The starting design was a 64-residue minibinder with two helices, set against a DUF2911 domain-containing protein from Algoriphagus lacus.

Target sequence: MILSNPSQAQHEHHTNSPQAQQDTIKGSIQREVHQLVGENHFTLNYYAPAVRGRMIWGGLVAYDQVWVTGAHRATNVEFTQAIRIDGKVIPAGKYAIFTIPEKKKWILILNTRWDQHLADEYNAAEDVIRLEVKPEKSKEFFERLTYEIQEVSPEEGTIVVSWEKVSVHLDFTNVN

Starting design: MTRRELLRRLQNLGMFLQEFQDDMENMKRMSDEERYRRYRRYLRRYYRYLRRYLRAYYRYLRSR

A model of the two together, with the target as the first chain:
């Protein structure tokens, strides 16, 4: 249904609603996700490509190469409190999200150089975290690449990206 | 490695071309002036990606 915001943005008028217009656009579209996890405020911005009948994994998205995990401007997430991922504290601030898809695992990356097109200026020396994550088969088919940020508890959250039939998760805890 | 860099530049070029193709479908609904402006912007970006790819390609050839 709605990819980045609550359904309260829905309107009766199909052809003129923002969601209906976005659903008919074939090119990548800009999305913004806002989510509180406890008092930590997350803002995630990305461009969402659509599958459009193309082969994604191993086709449009090459394996073993850094990928913007989005389109156009690099996907970025900003949070107002420090978080912990895999034992490492990541200071509050704004980071790019990149991934490296592999057949059996993905590497999920937060990187300080968020202000770039695609991953054109990607440099591994600027990674703040590299996390091996297991790609999971999603129950839904995600025609449009979708980010979600879910509050598991006031102290725990997860960032989920899904496209086609693959989902990957980044689990974090707030730092008190 | 030069080979890894070449493949990365090829991936960047490929992703750009797909986004351009997608936007060309959306440009059918724009005025002629908006289409021209967008087309020129995409063409300039295309040449940038192509140059980066070709430079990586020649570096790869020289390193073999």
């Amino acid at each position: 249904m709605i990819l980045s915001n609550p359904s309260q943005a829905q309107h009766e008028h199909h052809t003129n609603s923002p969601q209906a217009q976005q659903d008919t656009i074939k090119g990548s579209i800009q999305r913004e996700v806002h989510q509180l996890v406890g008092e930590n405020h997350f803002t995630l911005n990305y461009y969402a490509p659509a599958v459009r009948g193309r082969m994604i994994w191993g086709g449009l998205v090459a394996y073993d190469q850094v990928w913007v995990t989005g389109a156009h401007r690099a996907t970025n997430v900003e949070f107002t409190q420090a978080i912990r991922i895999d034992g490492k504290v990541i200071p509050a601030g704004k980071y790019a999200i990149f991934t490296i898809p592999e057949k059996k695992k993905w590497i999920l990356i937060l990187n300080t150089r968020w202000d770039q097109h695609l991953a054109d200026e990607y440099n591994a020396a600027e990674d703040v975290i590299r996390l091996e994550v297991k790609p999971e088969k999603s129950k839904e088919f995600f025609e449009r690449l979708t980010y979600e940020i879910q509050e598991v508890s006031p102290e725990e959250g997860t960032i989920v990206v899904s496209w086609e039939k693959v989902s990957v998760h980044l689990d974090f805890t707030n730092v008190n | 490695m030069t080979r890894r860099e070449l493949l990365r530049r090829l991936q960047n070029l490929g992703m750009f071309l797909q986004e351009f193709q997608d936007d060309m479908e959306n440009m059918k609904r724009m005025s002629d002036e908006e289409r021209y402006r967008r087309y020129r912007r995409y063409l300039r970006r295309y040449y940038r990606y192509l140059r980066r790819y070709l430079r990586a390609y020649y570096r790869y050839l020289r390193s073999r």

The binder lay mainly against target loops. Its first helix made most of the contacts, running from target D120 past W67, L60 and H72 to R52 and K26, while its second helix hydrogen-bonded to target H117 and D120. All structures and effects on binding described here came from computational prediction, and none was measured. Each round mutated the best design so far, called the template, and was compared with it.

## Round 1

The first mutations were M15->Y + N26->D + R64->Q. On the binder's first helix, M15 had rested against target W67 and N26 had grazed target I25 and G27; R64, at the tail, had no lasting contact.

The combination was predicted to improve binding and became the template. The binder shifted, and Y15 kept the W67 contact while adding a hydrogen bond to the target backbone at A62. D26 remained peripheral and Q64 stayed free. An aromatic ring beside tryptophan plausibly helped, although no mutation was tested alone.

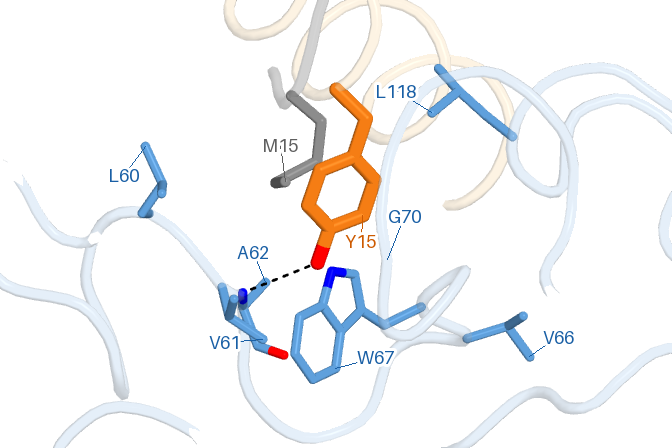
M15->Y near target L60, A62 and W67, with the old side chain in gray, the new one in orange and target residues in blue. The close-ups each come from a single predicted structure, whose polar contacts are dashed; some don't hold up in repeat predictions, and the text doesn't count them.

## Round 2

L6->Y + Q18->V altered the first helix. Binder L6 had made no steady contact, whereas Q18 had leaned on target L60 and hydrogen-bonded to its backbone.

Predicted binding improved, and both mutations were carried forward. V18 still met L60, Y6 made no regular contact, and binder R9 and N12 gained hydrogen bonds to the target backbone at D120. A small nonpolar side chain may have suited the leucine well enough to offset the lost bond.

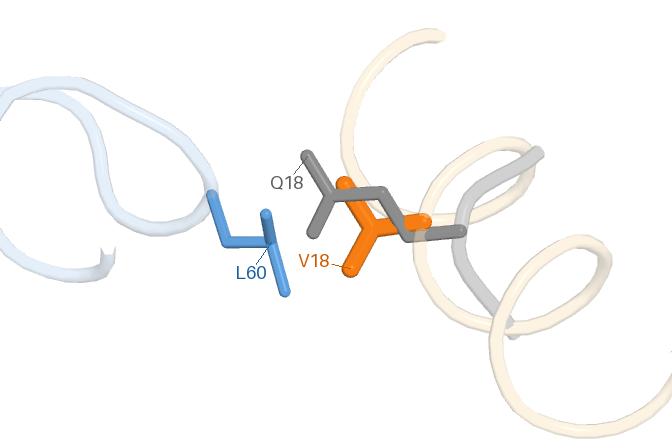
Q18->V beside target L60.

## Round 3

E19->M replaced a first-helix glutamate that had hydrogen-bonded to target H72 and H117.

This single mutation was predicted to improve binding and was kept. The binder shifted again, M19 settled against target P49 and A71, and binder Y15 gained contact with target L60. Methionine probably fitted this nonpolar patch better than a charged group, which is costly to strip of water.

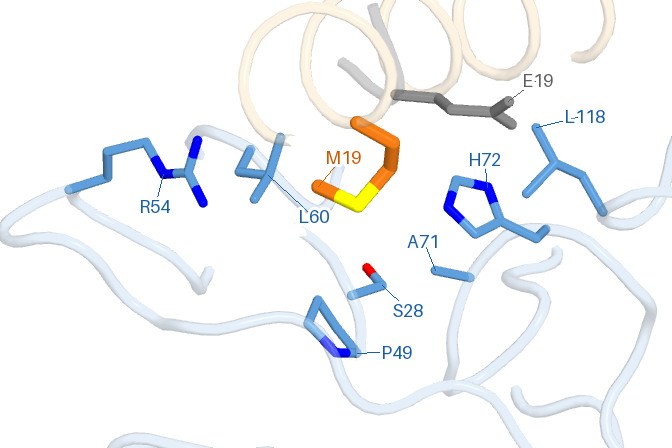
E19->M among target P49, L60, A71 and H72.

## Round 4

Next came R8->V + Y15->I + R48->A. Binder R8 had hydrogen-bonded to the target backbone at A119. Y15 had nestled among target L60, W67 and L118, bonding to W67 and the G70 backbone. On the second helix, R48 had formed salt bridges with target D120 and E121.

The set was predicted to impair binding severely and was discarded. The variant could not be placed reliably, so its contacts were unknown. Losing the ring or either arginine could have been responsible.

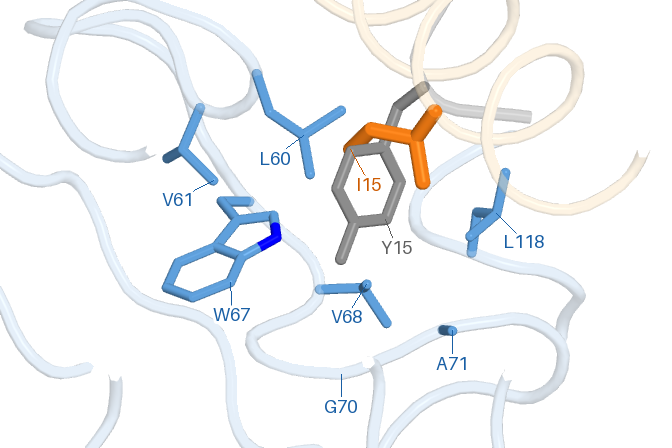
Y15->I with target L60, W67, G70 and L118.

## Round 5

R4->L + R8->L + R52->H replaced arginines on both helices. Binder R4 had brushed target D64 and Q65, R8 had bonded to the target's A119 backbone, and binder R52 had paired with target D120.

Predicted binding fell sharply, with no dependable pose, and the template stood. Removing so much positive charge near acidic target residues was a possible cause.

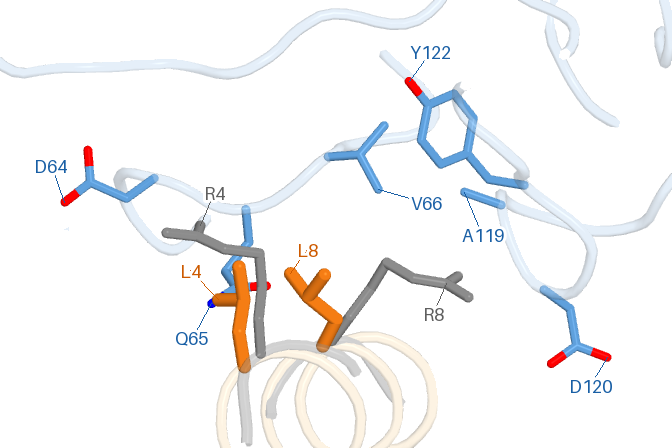
R8->L and R4->L, overlaid on the earlier design's pose, near target D64, Q65, A119 and D120.

## Round 6

Y39->M + R45->L + Y49->I all fell on the second helix. Binder Y39 had no steady target partner. R45 and Y49 had both hydrogen-bonded to target H117; R45 had also sat near the like-charged target R73, and Y49 against target L118 and D120.

The variant was predicted to improve binding and took over as the template. L45 lay against H117, I49 made only glancing contact, and M39 stayed off the interface. Binder F16 gained contact with L118 and N12 bonded to D120, while R48 lost its salt bridges. Relief of the repulsion with R73 may have contributed.

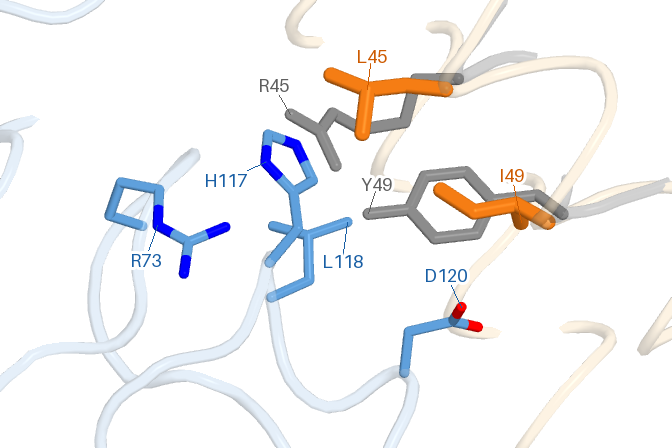
Y49->I and R45->L near target R73, H117, L118 and D120.

## Round 7

M24->I + R29->G changed the far end of the first helix. Binder M24 had no sustained contact, and R29 had hydrogen-bonded to the target backbone at T24.

Predicted binding was essentially unchanged, so the template was retained. Neither new residue engaged the target, suggesting that this outlying bond mattered little.

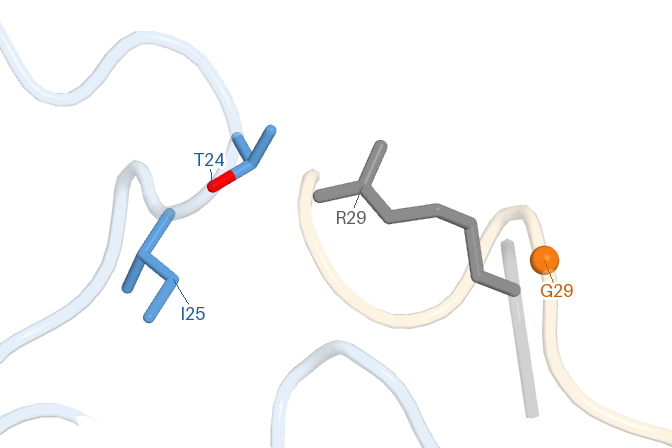
R29->G near target T24 and I25.

## Round 8

R41->E reversed the charge of a second-helix residue with no regular target contact.

The mutation made little difference to predicted binding and was not adopted. E41 also stayed clear of the target, which probably explained the tolerance.

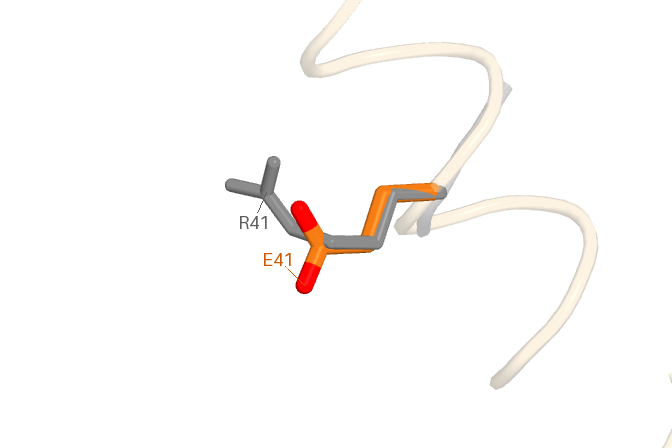
R41->E, with no target residue close enough to be drawn.

## Round 9

In L7->D + F16->L + R52->N, binder L7 had skimmed target Q65, F16 had lain against target H117 and L118, and binder R52 had formed a salt bridge with target D120.

These mutations were predicted to impair binding greatly and were dropped. D7 stayed marginal, L16 kept L118 but lost H117, and N52 hydrogen-bonded to D120, while binder N12 lost its bond there. Both the missing ring and the loss of positive charge near D120 were plausible causes.

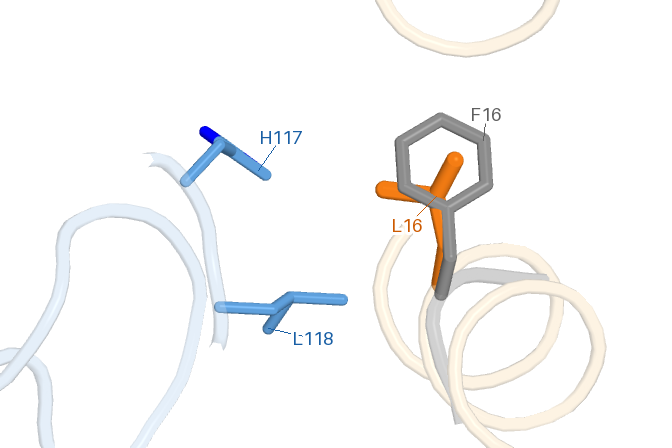
F16->L beside target H117 and L118.

## Round 10

N12->Q + D22->G + R29->I spanned the first helix. Binder N12 had hydrogen-bonded to target D120 and the A119 backbone, D22 had formed salt bridges with target R52 and R54, and R29 had bonded to the target's T24 backbone.

A large loss of binding was predicted, and the template remained. No trustworthy pose emerged. Because R29 had been dispensable in round 7, positions 12 and 22 were the likelier causes: glutamine changes the reach of the amide, and glycine removes the charge and tends to destabilize helices.

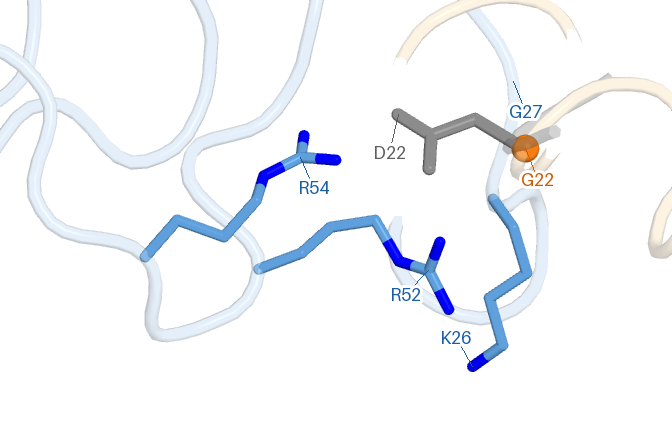
D22->G, overlaid on the earlier design's pose, near target K26, R52 and R54.

## Round 11

R4->I + R9->L + Y15->E followed. Binder R4 had lightly touched target Q65, R9 had held target D120 through a salt bridge and a backbone hydrogen bond, and Y15 had filled the space among target L60, W67 and L118.

The variant was predicted to impair binding heavily and was set aside. Its placement was too uncertain to read contacts. A carboxylate in the largely nonpolar site of Y15 was a likely liability, possibly compounded by losing R9.

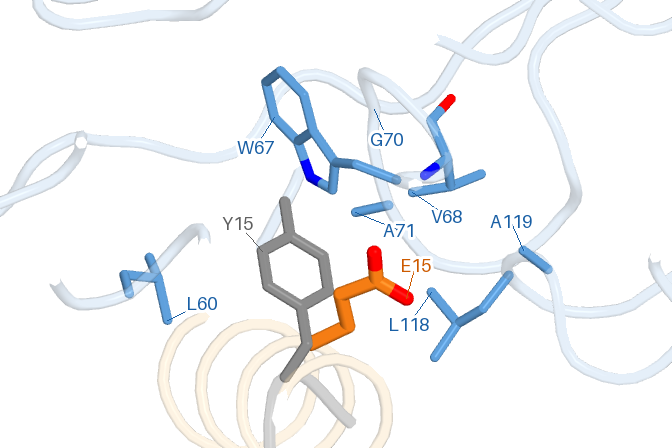
Y15->E, overlaid on the earlier design's pose, with target L60, W67 and L118.

## Round 12

The mutations were R4->D + Q11->A + Y42->H. Binder Q11 had rested on target A62 and Q65, while R4 and the second-helix Y42 had only brushed target Q65 and H72, respectively.

An improvement in binding was predicted, making this the new template. A11 still met Q65, D4 remained marginal, and H42 lost contact. Binder M19 gained target L60 and I49 settled against target D120, but R9 lost its salt bridge. The contacts did not clearly explain the gain.

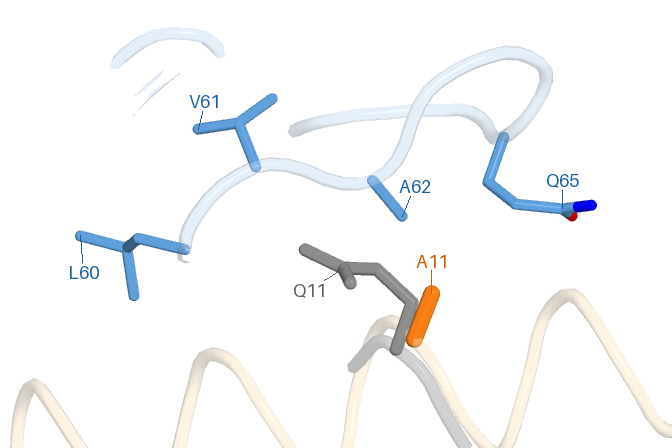
Q11->A near target A62 and Q65.

## Round 13

F16->Q + L45->F changed binder residues that had both contacted target H117, with F16 also meeting target L118.

The pair was predicted to impair binding markedly and was rejected. Q16 kept both neighbors, but F45 lost H117, and binder R9 and I49 let go of target D120. A polar amide may have been a poor substitute for the ring, or the bulkier F45 may have fitted badly.

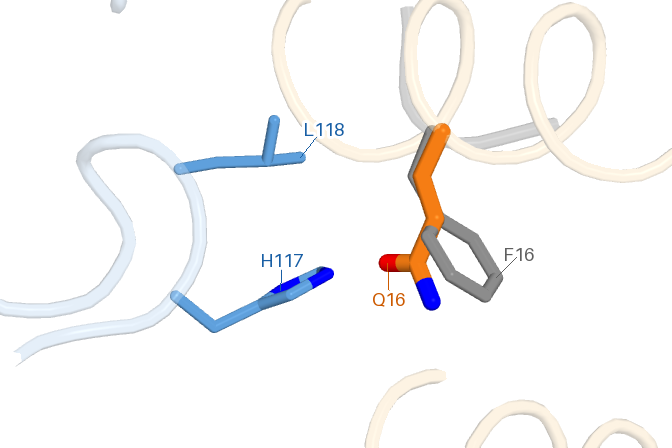
F16->Q beside target H117 and L118.

## Round 14

R8->V + V18->S shortened first-helix side chains. Binder R8 had stretched along target V66 and Y122 and bonded to the A119 backbone, with a further backbone hydrogen bond to target Q65. V18 had lain against target R54 and L60.

Predicted binding dropped steeply, and neither mutation was kept. V8 preserved only the Q65 bond, S18 made scant contact, and binder E25 and D26 lost contacts with target K26. Both replacements probably left target surface uncovered.

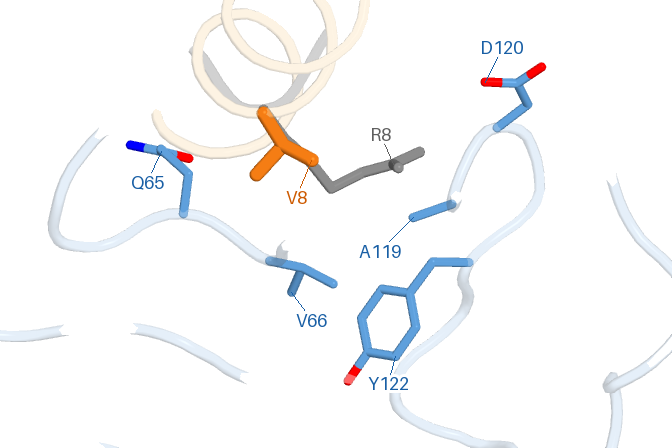
R8->V with target Q65, V66, A119 and Y122.

## Round 15

Y15->F removed the hydroxyl from a binder residue that had hydrogen-bonded to target W67 and the G70 backbone while lying among L60, W67 and L118.

Predicted binding stayed about level, and tyrosine was retained. F15 lost the hydrogen bonds but fitted against target L60, V61, W67, G70, A71 and L118. This suggested that the ring mattered more than the hydroxyl.

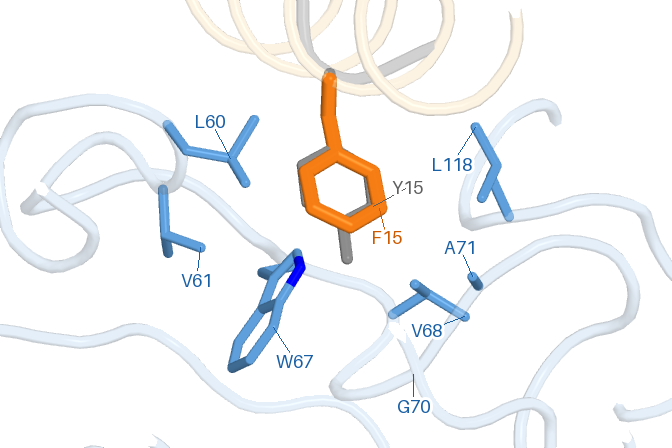
Y15->F among target L60, V61, W67, A71 and L118.

## Round 16

R8->E + L45->F + I49->F involved both helices. Binder R8 had engaged target Q65, V66, A119 and Y122, L45 had met target H117, and I49 had met target D120.

The set was predicted to impair binding substantially, leaving the template in place. E8 kept Q65 and V66 but lost Y122 and A119, while both phenylalanines kept their predecessors' partners. Glutamate cannot donate arginine's side-chain hydrogen bond, a possible cause, although L45->F had also featured in the loss in round 13.

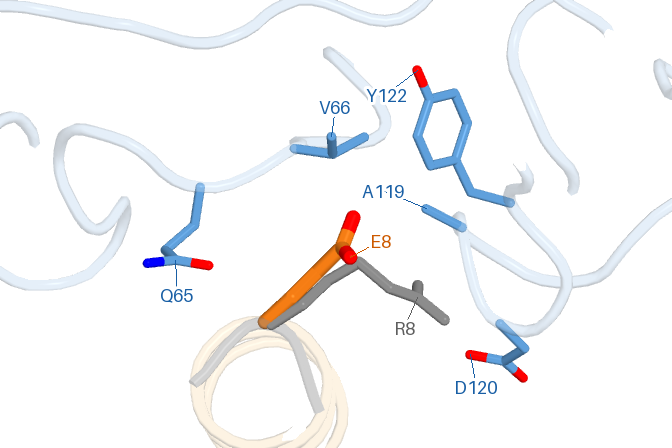
R8->E with target Q65, V66, A119 and Y122.

## The best design and the target's preferences

The round 12 template, carrying the mutations from rounds 1, 2, 3, 6 and 12, was the best overall. It was predicted to bind far better than the starting design, with a confidently modelled interface.

Final design: MTRDEYLRRLANLGYFLVMFQDDMEDMKRMSDEERYRRMRRHLRLYYRILRRYLRAYYRYLRSQ

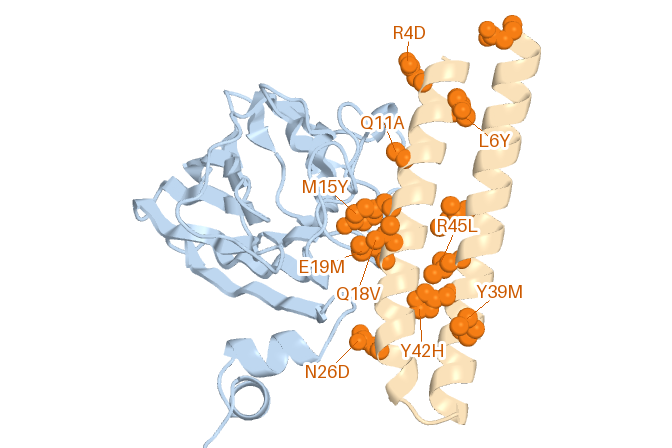
The whole final complex, with the target in pale blue, the binder in pale orange and side chains that differ from the start as orange spheres.

The predictions favored a first helix with a nonpolar center: tyrosine or phenylalanine at binder position 15 against target L60, W67 and L118, and methionine at 19 against target P49, L60 and A71. Both preferences had support from single mutations. Evidence from combined mutations pointed to F16 against target H117 and L118, V18 against target L60, and aliphatic second-helix residues at 45 and 49 beside target H117 and D120.

Polar residues flanked this center. At one end, the favored designs kept binder R8 reaching target A119 and Y122, with R9, N12 and binder R52 near target D120. At the other, binder D22 paired with target R52 and R54, and D26 bonded to the target backbone at K26 and G27. Binder positions 24, 29 and 41 tolerated the changes tried.

The predictions argued against losing the rings at binder positions 15 and 16, replacing R8, D22 or binder R52, putting serine at 18, or placing phenylalanine at 45. Each of these was tested only alongside other mutations, so its individual cost remained uncertain.